# Nanobody mutations against an Alteromonadaceae Spx/MgsR protein

The target is an Spx/MgsR family RNA polymerase-binding regulatory protein from Alteromonadaceae.

Target sequence: MTTLYGIKSCDTMKKAMTWLANHNIEYTFFDYKKETISADWLTQMLAEHGLAIVMNKRGTTYRKLDDETKTLLNDEATPVSQVIALLCANSSMIKRPILTHGKRSIVGFKDSDYETFFA

Starting nanobody, numbered sequentially along the chain: EVQLVESGGGLVQPGGSLRLSCAASGRTSGIVKMGWFRQAPGQEREFVALIDIIRGSTDYSDSAKGRFTISRDNAKNTVYLQMNSLKPEDTGVYFCAAYSIFSGAIKYWGQGTQVTVSS

Predicted starting complex, target first:
Amino acid sequence: MTTLYGIKSCDTMKKAMTWLANHNIEYTFFDYKKETISADWLTQMLAEHGLAIVMNKRGTTYRKLDDETKTLLNDEATPVSQVIALLCANSSMIKRPILTHGKRSIVGFKDSDYETFFA
Amino acid sequence: EVQLVESGGGLVQPGGSLRLSCAASGRTSGIVKMGWFRQAPGQEREFVALIDIIRGSTDYSDSAKGRFTISRDNAKNTVYLQMNSLKPEDTGVYFCAAYSIFSGAIKYWGQGTQVTVSS
Repeated sequence: MTTLYGIKSCDTMKKAMTWLANHNIEYTFFDYKKETISADWLTQMLAEHGLAIVMNKRGTTYRKLDDETKTLLNDEATPVSQVIALLCANSSMIKRPILTHGKRSIVGFKDSDYETFFA
Repeated sequence: EVQLVESGGGLVQPGGSLRLSCAASGRTSGIVKMGWFRQAPGQEREFVALIDIIRGSTDYSDSAKGRFTISRDNAKNTVYLQMNSLKPEDTGVYFCAAYSIFSGAIKYWGQGTQVTVSS
């Protein structure tokens, strides 16, 4: 089973969707804006890829956070449950796309990465 | 850095039981999952059990399911593996593993504890 997570209006998302369609790969789309992110799913993504990969610091959602919250997200002493809660409450900070296929996952989109992942 | 110390291994007869412990120390606030892998001589290291230390959900290999139980004591940063109905094929070195959101996908490993099931 293949699920693509993210936000439809992003250029990188469109490239991922086009690649999947061109390769006849069926998938379910999970919209960060419309659906509740599972804490269990996010925990798995963080365990597999790490916070630096999963959290997008380049977007407006991150930049609009107050300084205290930014400090919490960059402090290794912060309890993981608090990090997960902050990401779930601010889902636009979660990197897009994320693709899951069975027990495997990949963050971001590059043609060559997807070719290797599905090879 | 996270350090993992296993204990509780030993020699046991078939059908017997052992309880393994793994205590985590160091920068443990980022740990999201802990668990156990094992390695028999001449074999690859194989998954045994994993627990989400935040939410409590567990995962077991087919060979462990129904016989082994993984549990946690978050106050002590410790996980346990209760191994019942032990068989000679359970013999091997049991390694504790931990996943931290701050280390990316790098697992931390203990030094291992020997479990020998023999009459």

All structures and effects on binding described here come from computer prediction, and none from laboratory measurement.

## CDR3 and CDR1 around target V80

The first candidate carries I101V in CDR3, and as a result predicted affinity drops. In the starting design, which is the parent sequence for now, binder I101 rests against target L46, V80 and V83 and shares a backbone hydrogen bond with L51. The variant cannot be placed reliably. Valine is one carbon shorter, so it may not reach far enough into this hydrophobic patch.

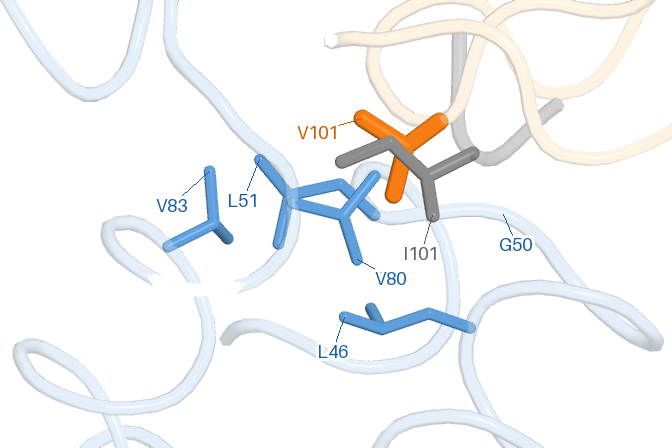
I101V with target L46, G50, L51, V80 and V83; close-ups show the old side chain in gray, the new one in orange and target residues in blue. In every panel, a dashed line is a polar contact in that particular model; some don't hold up in repeat predictions, and the text doesn't count them.

After S29F in CDR1, predicted binding is reduced. Binder S29 hydrogen-bonds to the backbone of target E76, touches A77 and makes a backbone-to-backbone bond with V80. With phenylalanine there is no dependable pose, perhaps because a bulky ring without a hydroxyl cannot sit so close to the target's main chain.

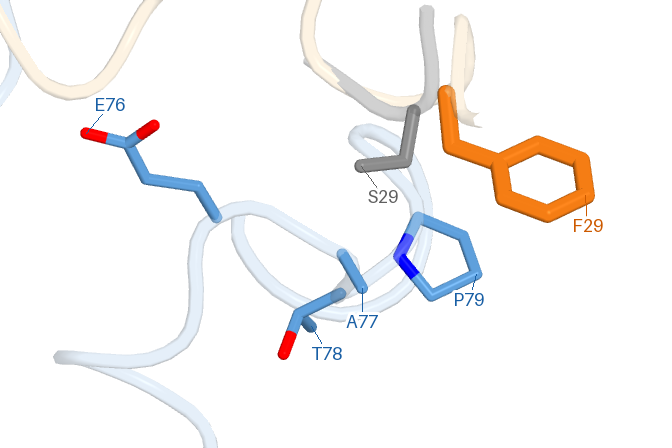
S29F with target E76, A77, T78 and P79.

Basically, V32N in CDR1 pushes modelled binding downward. Binder V32 lies against target A47 and V80, and the asparagine variant has no clear placement. Those nonpolar side chains offer an amide no hydrogen-bond partner, which probably makes it costly to bury.

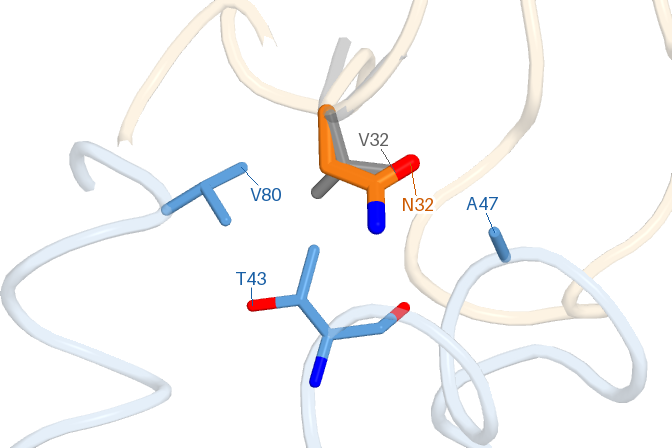
V32N, laid onto the earlier design's pose, with target T43, A47 and V80.

Against the parent sequence, V32I wins on predicted affinity by a wide margin. Isoleucine keeps the contacts with target A47 and V80 and adds L46. Elsewhere, binder S29 gains contact with target P79, and binder R55 with target T43. The extra carbon seems to fill hydrophobic space that valine leaves open. This candidate becomes the parent sequence.

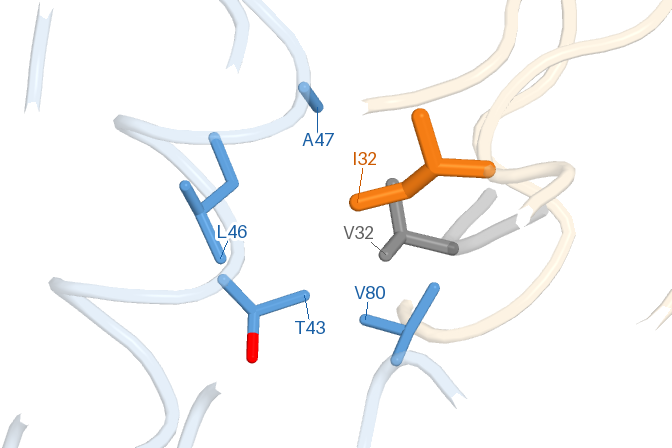
V32I with target T43, L46, A47 and V80.

As a result of S29I, much predicted affinity is lost. In the new parent sequence, binder S29 bonds to the backbones of target A77 and V80 and touches P79. Isoleucine leaves the pose uncertain. Like phenylalanine, it adds bulk and removes the hydroxyl, and either change could be responsible.

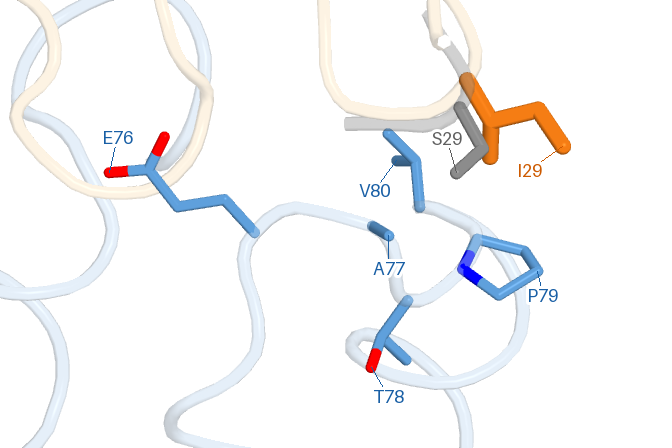
S29I with target E76, A77, T78, P79 and V80.

Computed binding after I32L is sharply reduced. Binder I32 fits against target L46, A47 and V80, whereas its isomer gives no trustworthy complex. Valine and isoleucine branch at the beta carbon and leucine branches one atom farther out, so shape appears to matter along with hydrophobicity.

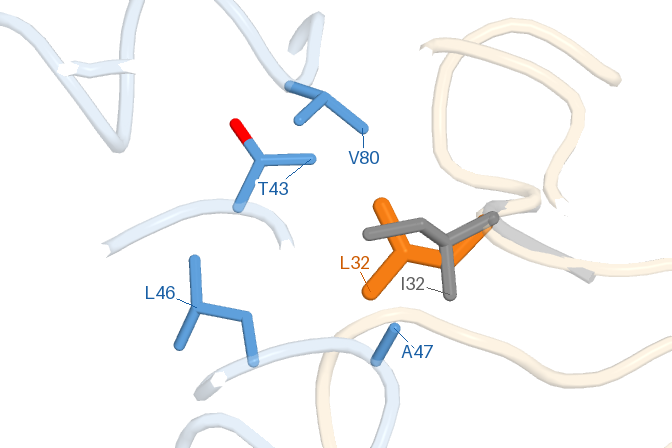
I32L with target T43, L46, A47 and V80.

## CDR2 and CDR1 beside target T43 and A47

Basically, D52W in CDR2 pushes predicted binding far downward. Binder D52 only grazes target T43 and A47, and the tryptophan variant finds no reliable pose. Crowding is conceivable, but such faint contacts do not establish a cause.

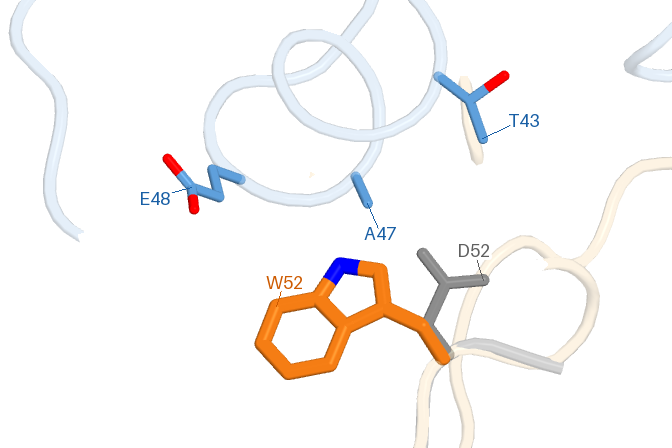
D52W with target T43, A47 and E48.

Against the parent sequence, K33I in CDR1 loses heavily on predicted affinity. Binder K33 touches target A47 and hydrogen-bonds to its backbone. Isoleucine contacts T43 and A47, but its side chain cannot donate that bond.

The pose also shifts. Binder S29 gives up target A77, P79 and V80 for a bond to the E76 backbone, and binder R27 gains a salt bridge with E76. Binder D52 ends up near target D40, a like charge. The lysine may therefore help hold the whole nanobody in register.

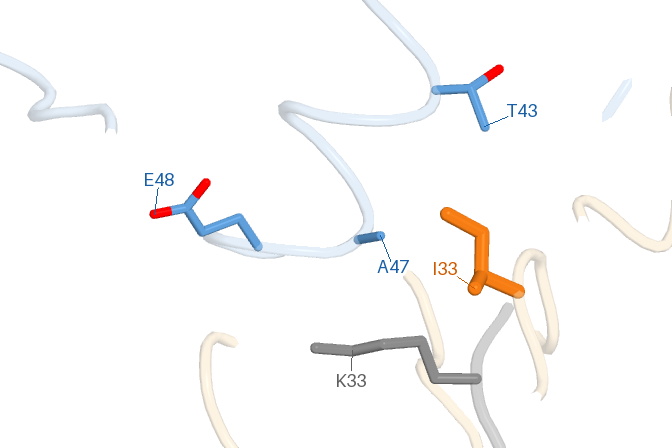
K33I with target T43, A47 and E48.

As a result of D52A, expected affinity falls steeply. The light touch on target T43 and A47 gives way to an unresolved pose. Since both a small and a large replacement lose, crowding cannot be the whole story. The aspartate may support the binder's own loops, perhaps by pairing with a positive side chain.

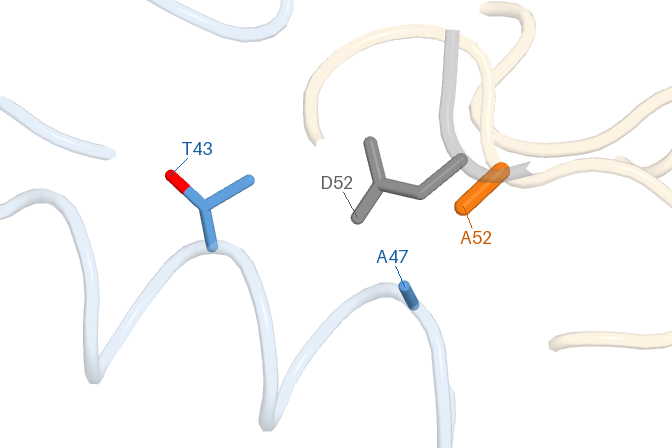
D52A with target T43 and A47.

## The CDR1 loop and CDR2 position 55

After G30R in CDR1, modelled binding is greatly reduced. Binder G30 skims target E76, T78 and V80, and the arginine variant has no convincing placement. A positive charge near a glutamate looks attractive, but there may be no room for it, or the loop may need backbone angles that only glycine readily adopts.

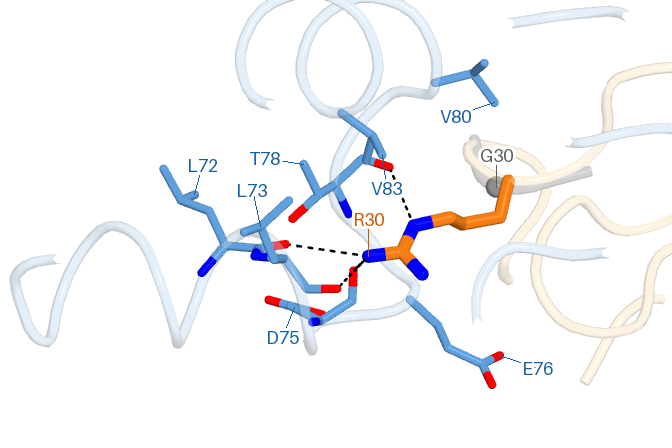
G30R with target L72, L73, D75, E76, T78, V80 and V83.

Basically, R55Y in CDR2 leaves predicted binding about where it was. Binder R55 forms a salt bridge with target D40 and lies along T43 and Q44. Tyrosine instead meets target A39 and I84 in a shifted pose.

Binder S29 again trades target A77, P79 and V80 for the E76 backbone. Binder R27 gains a salt bridge with target E76, and binder K33 a hydrogen bond to target Q44. Gains and losses seem to cancel, and the parent sequence keeps R55.

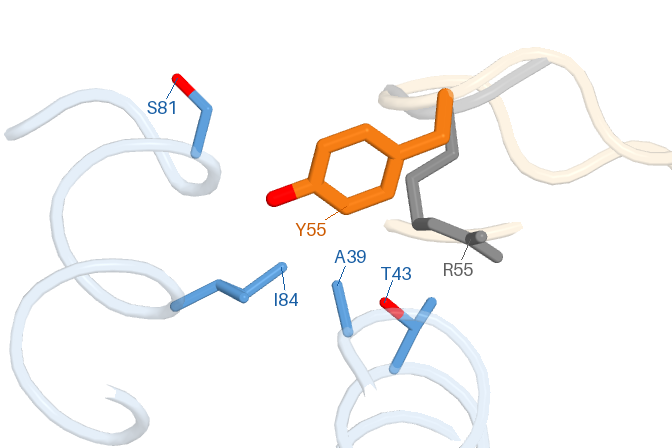
R55Y, with the old binder laid onto the new pose, beside target A39, T43, S81 and I84.

Against the parent sequence, R55T loses on computed affinity. Threonine only brushes target D40, without the salt bridge or the contacts with T43 and Q44. Given the tie with tyrosine, this position appears to need reach more than it needs charge.

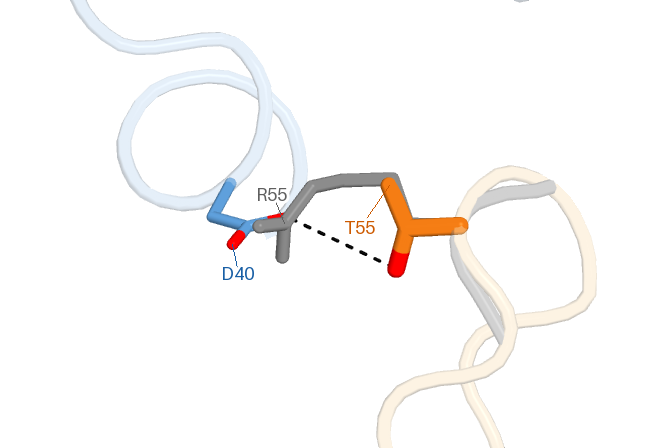
R55T, with the old binder laid onto the new pose, beside target D40.

As a result of G30L, a great deal of predicted affinity is lost. Where glycine sits lightly against target E76, T78 and V80, leucine yields no credible pose. Charged and nonpolar replacements fare alike, which points to limited space or backbone geometry.

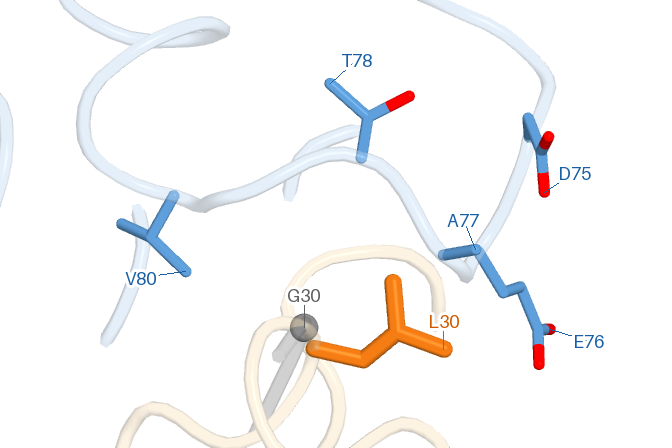
G30L with target D75, E76, A77, T78 and V80.

Predicted binding after I31G in CDR1 is reduced. Either residue makes only marginal contact with target V80, so the effect looks indirect. Binder S29 loses target A77 and P79, and binder I54 loses target V80. This happens even as binder S100 gains a hydrogen bond to target E76 and binder F102 gains backbone bonds to target L51 and A52. Isoleucine may brace CDR1, while a second consecutive glycine loosens it.

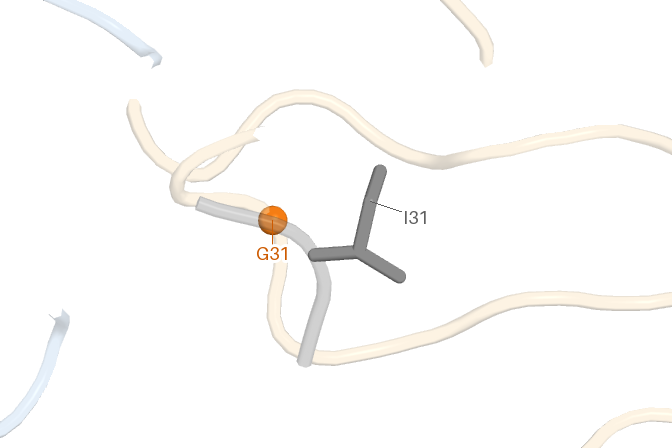
I31G, with no target residue close enough to be drawn.

Basically, S29F, now made alongside I32, pushes expected binding far downward. The serine's hold on target A77, P79 and V80 is again replaced by an uncertain pose. Better packing at binder position 32 apparently does not make room for the ring.

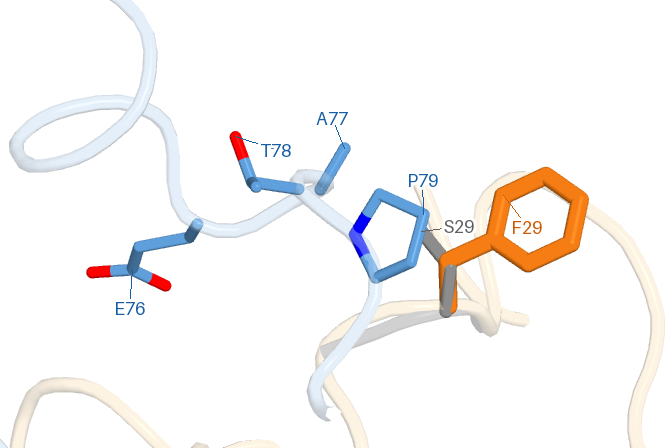
S29F with target E76, A77, T78 and P79.

## CDR3 near target G50 and L51

Against the parent sequence, G104I loses on predicted affinity. Binder G104 passes lightly by target H49 and G50, while isoleucine makes no lasting contact with the target. Binder Y99 also loses its hydrogen bond to the backbone of target G50, suggesting that the branched residue disturbs the shape of CDR3.

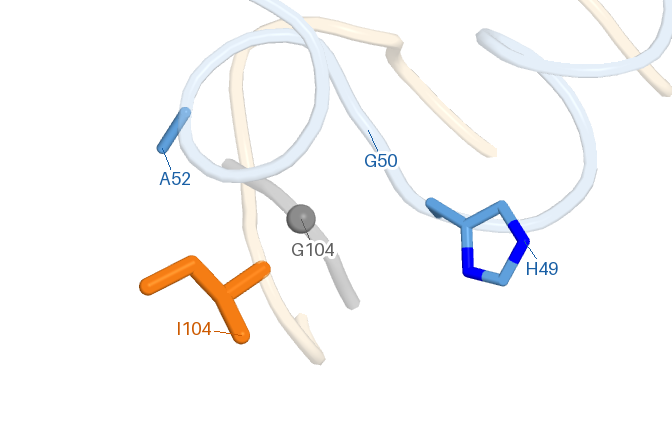
G104I with target H49, G50 and A52.

As a result of I101D, modelled affinity drops sharply. The isoleucine's contacts with target L46, V80 and V83 and its backbone bond to L51 give way to a complex that cannot be placed with confidence. Burying a carboxylate among hydrocarbons means shedding water with little in return, a likely reason for the loss.

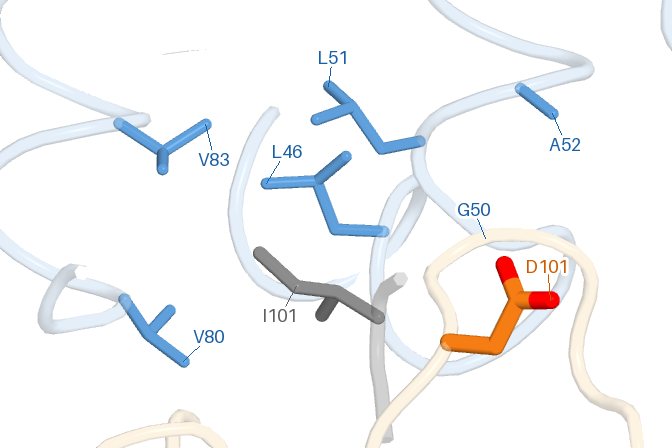
I101D, laid onto the earlier design's pose, with target L46, G50, L51, A52, V80 and V83.

After F102L in CDR3, predicted binding is greatly improved. Binder F102 rests against target L51, D75 and E76. Leucine contacts L51, N74 and E76 and adds backbone-to-backbone hydrogen bonds with L51 and A52. Binder S100 gains a hydrogen bond to target E76, which binder K107 now touches too. In exchange, binder I54 leaves target V80, and binder Y99 loses target A47 and G50.

The smaller side chain may let CDR3 settle closer to the target's main chain. Similar hydrogen bonds appear with I31G, so they do not suffice alone, but here S29 also keeps its contacts. The mutation is retained.

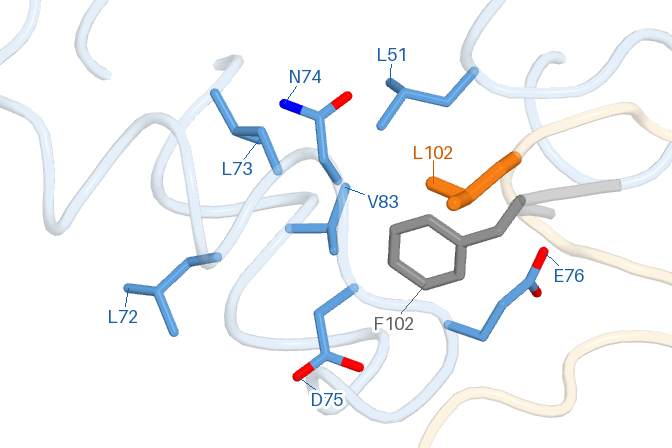
F102L with target L51, L72, L73, N74, D75, E76 and V83.

## The complex as a whole

The best design combines V32I and F102L. Its modelled interface is confident, and it is predicted to bind far better than the starting nanobody.

Final sequence: EVQLVESGGGLVQPGGSLRLSCAASGRTSGIIKMGWFRQAPGQEREFVALIDIIRGSTDYSDSAKGRFTISRDNAKNTVYLQMNSLKPEDTGVYFCAAYSILSGAIKYWGQGTQVTVSS

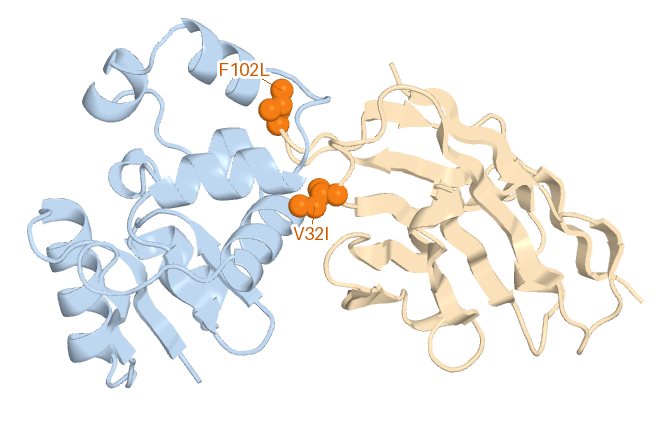
The whole final complex, with the target in pale blue, the binder in pale orange and side chains that differ from the start as orange spheres.

## What the target asks of a binder

The predictions favor closely fitted aliphatic side chains on the target surface around L46, A47, L51 and V80. That means isoleucine at binder positions 32 and 101, and leucine over phenylalanine at 102, where the CDR3 backbone pairs with target L51 and A52. Polar residues at 32 or 101 fare poorly, as do near matches such as leucine at 32 and valine at 101.

Around this core, they favor polar anchors. Binder S29 bonds to the target backbone at A77 and V80, and binder K33 to the backbone at A47. Binder R27, S100 and K107 meet the acidic target pair D75 and E76, although none of the three is tested by mutation. Position 55 suits a far-reaching side chain, either arginine bridging to target D40 or tyrosine in a different pose.

Finally, the predictions argue against bulk at binder positions 29, 30 and 104, and against replacing I31 or D52 merely because they hardly contact the target. Residues like these may set the loop shapes on which the direct contacts depend.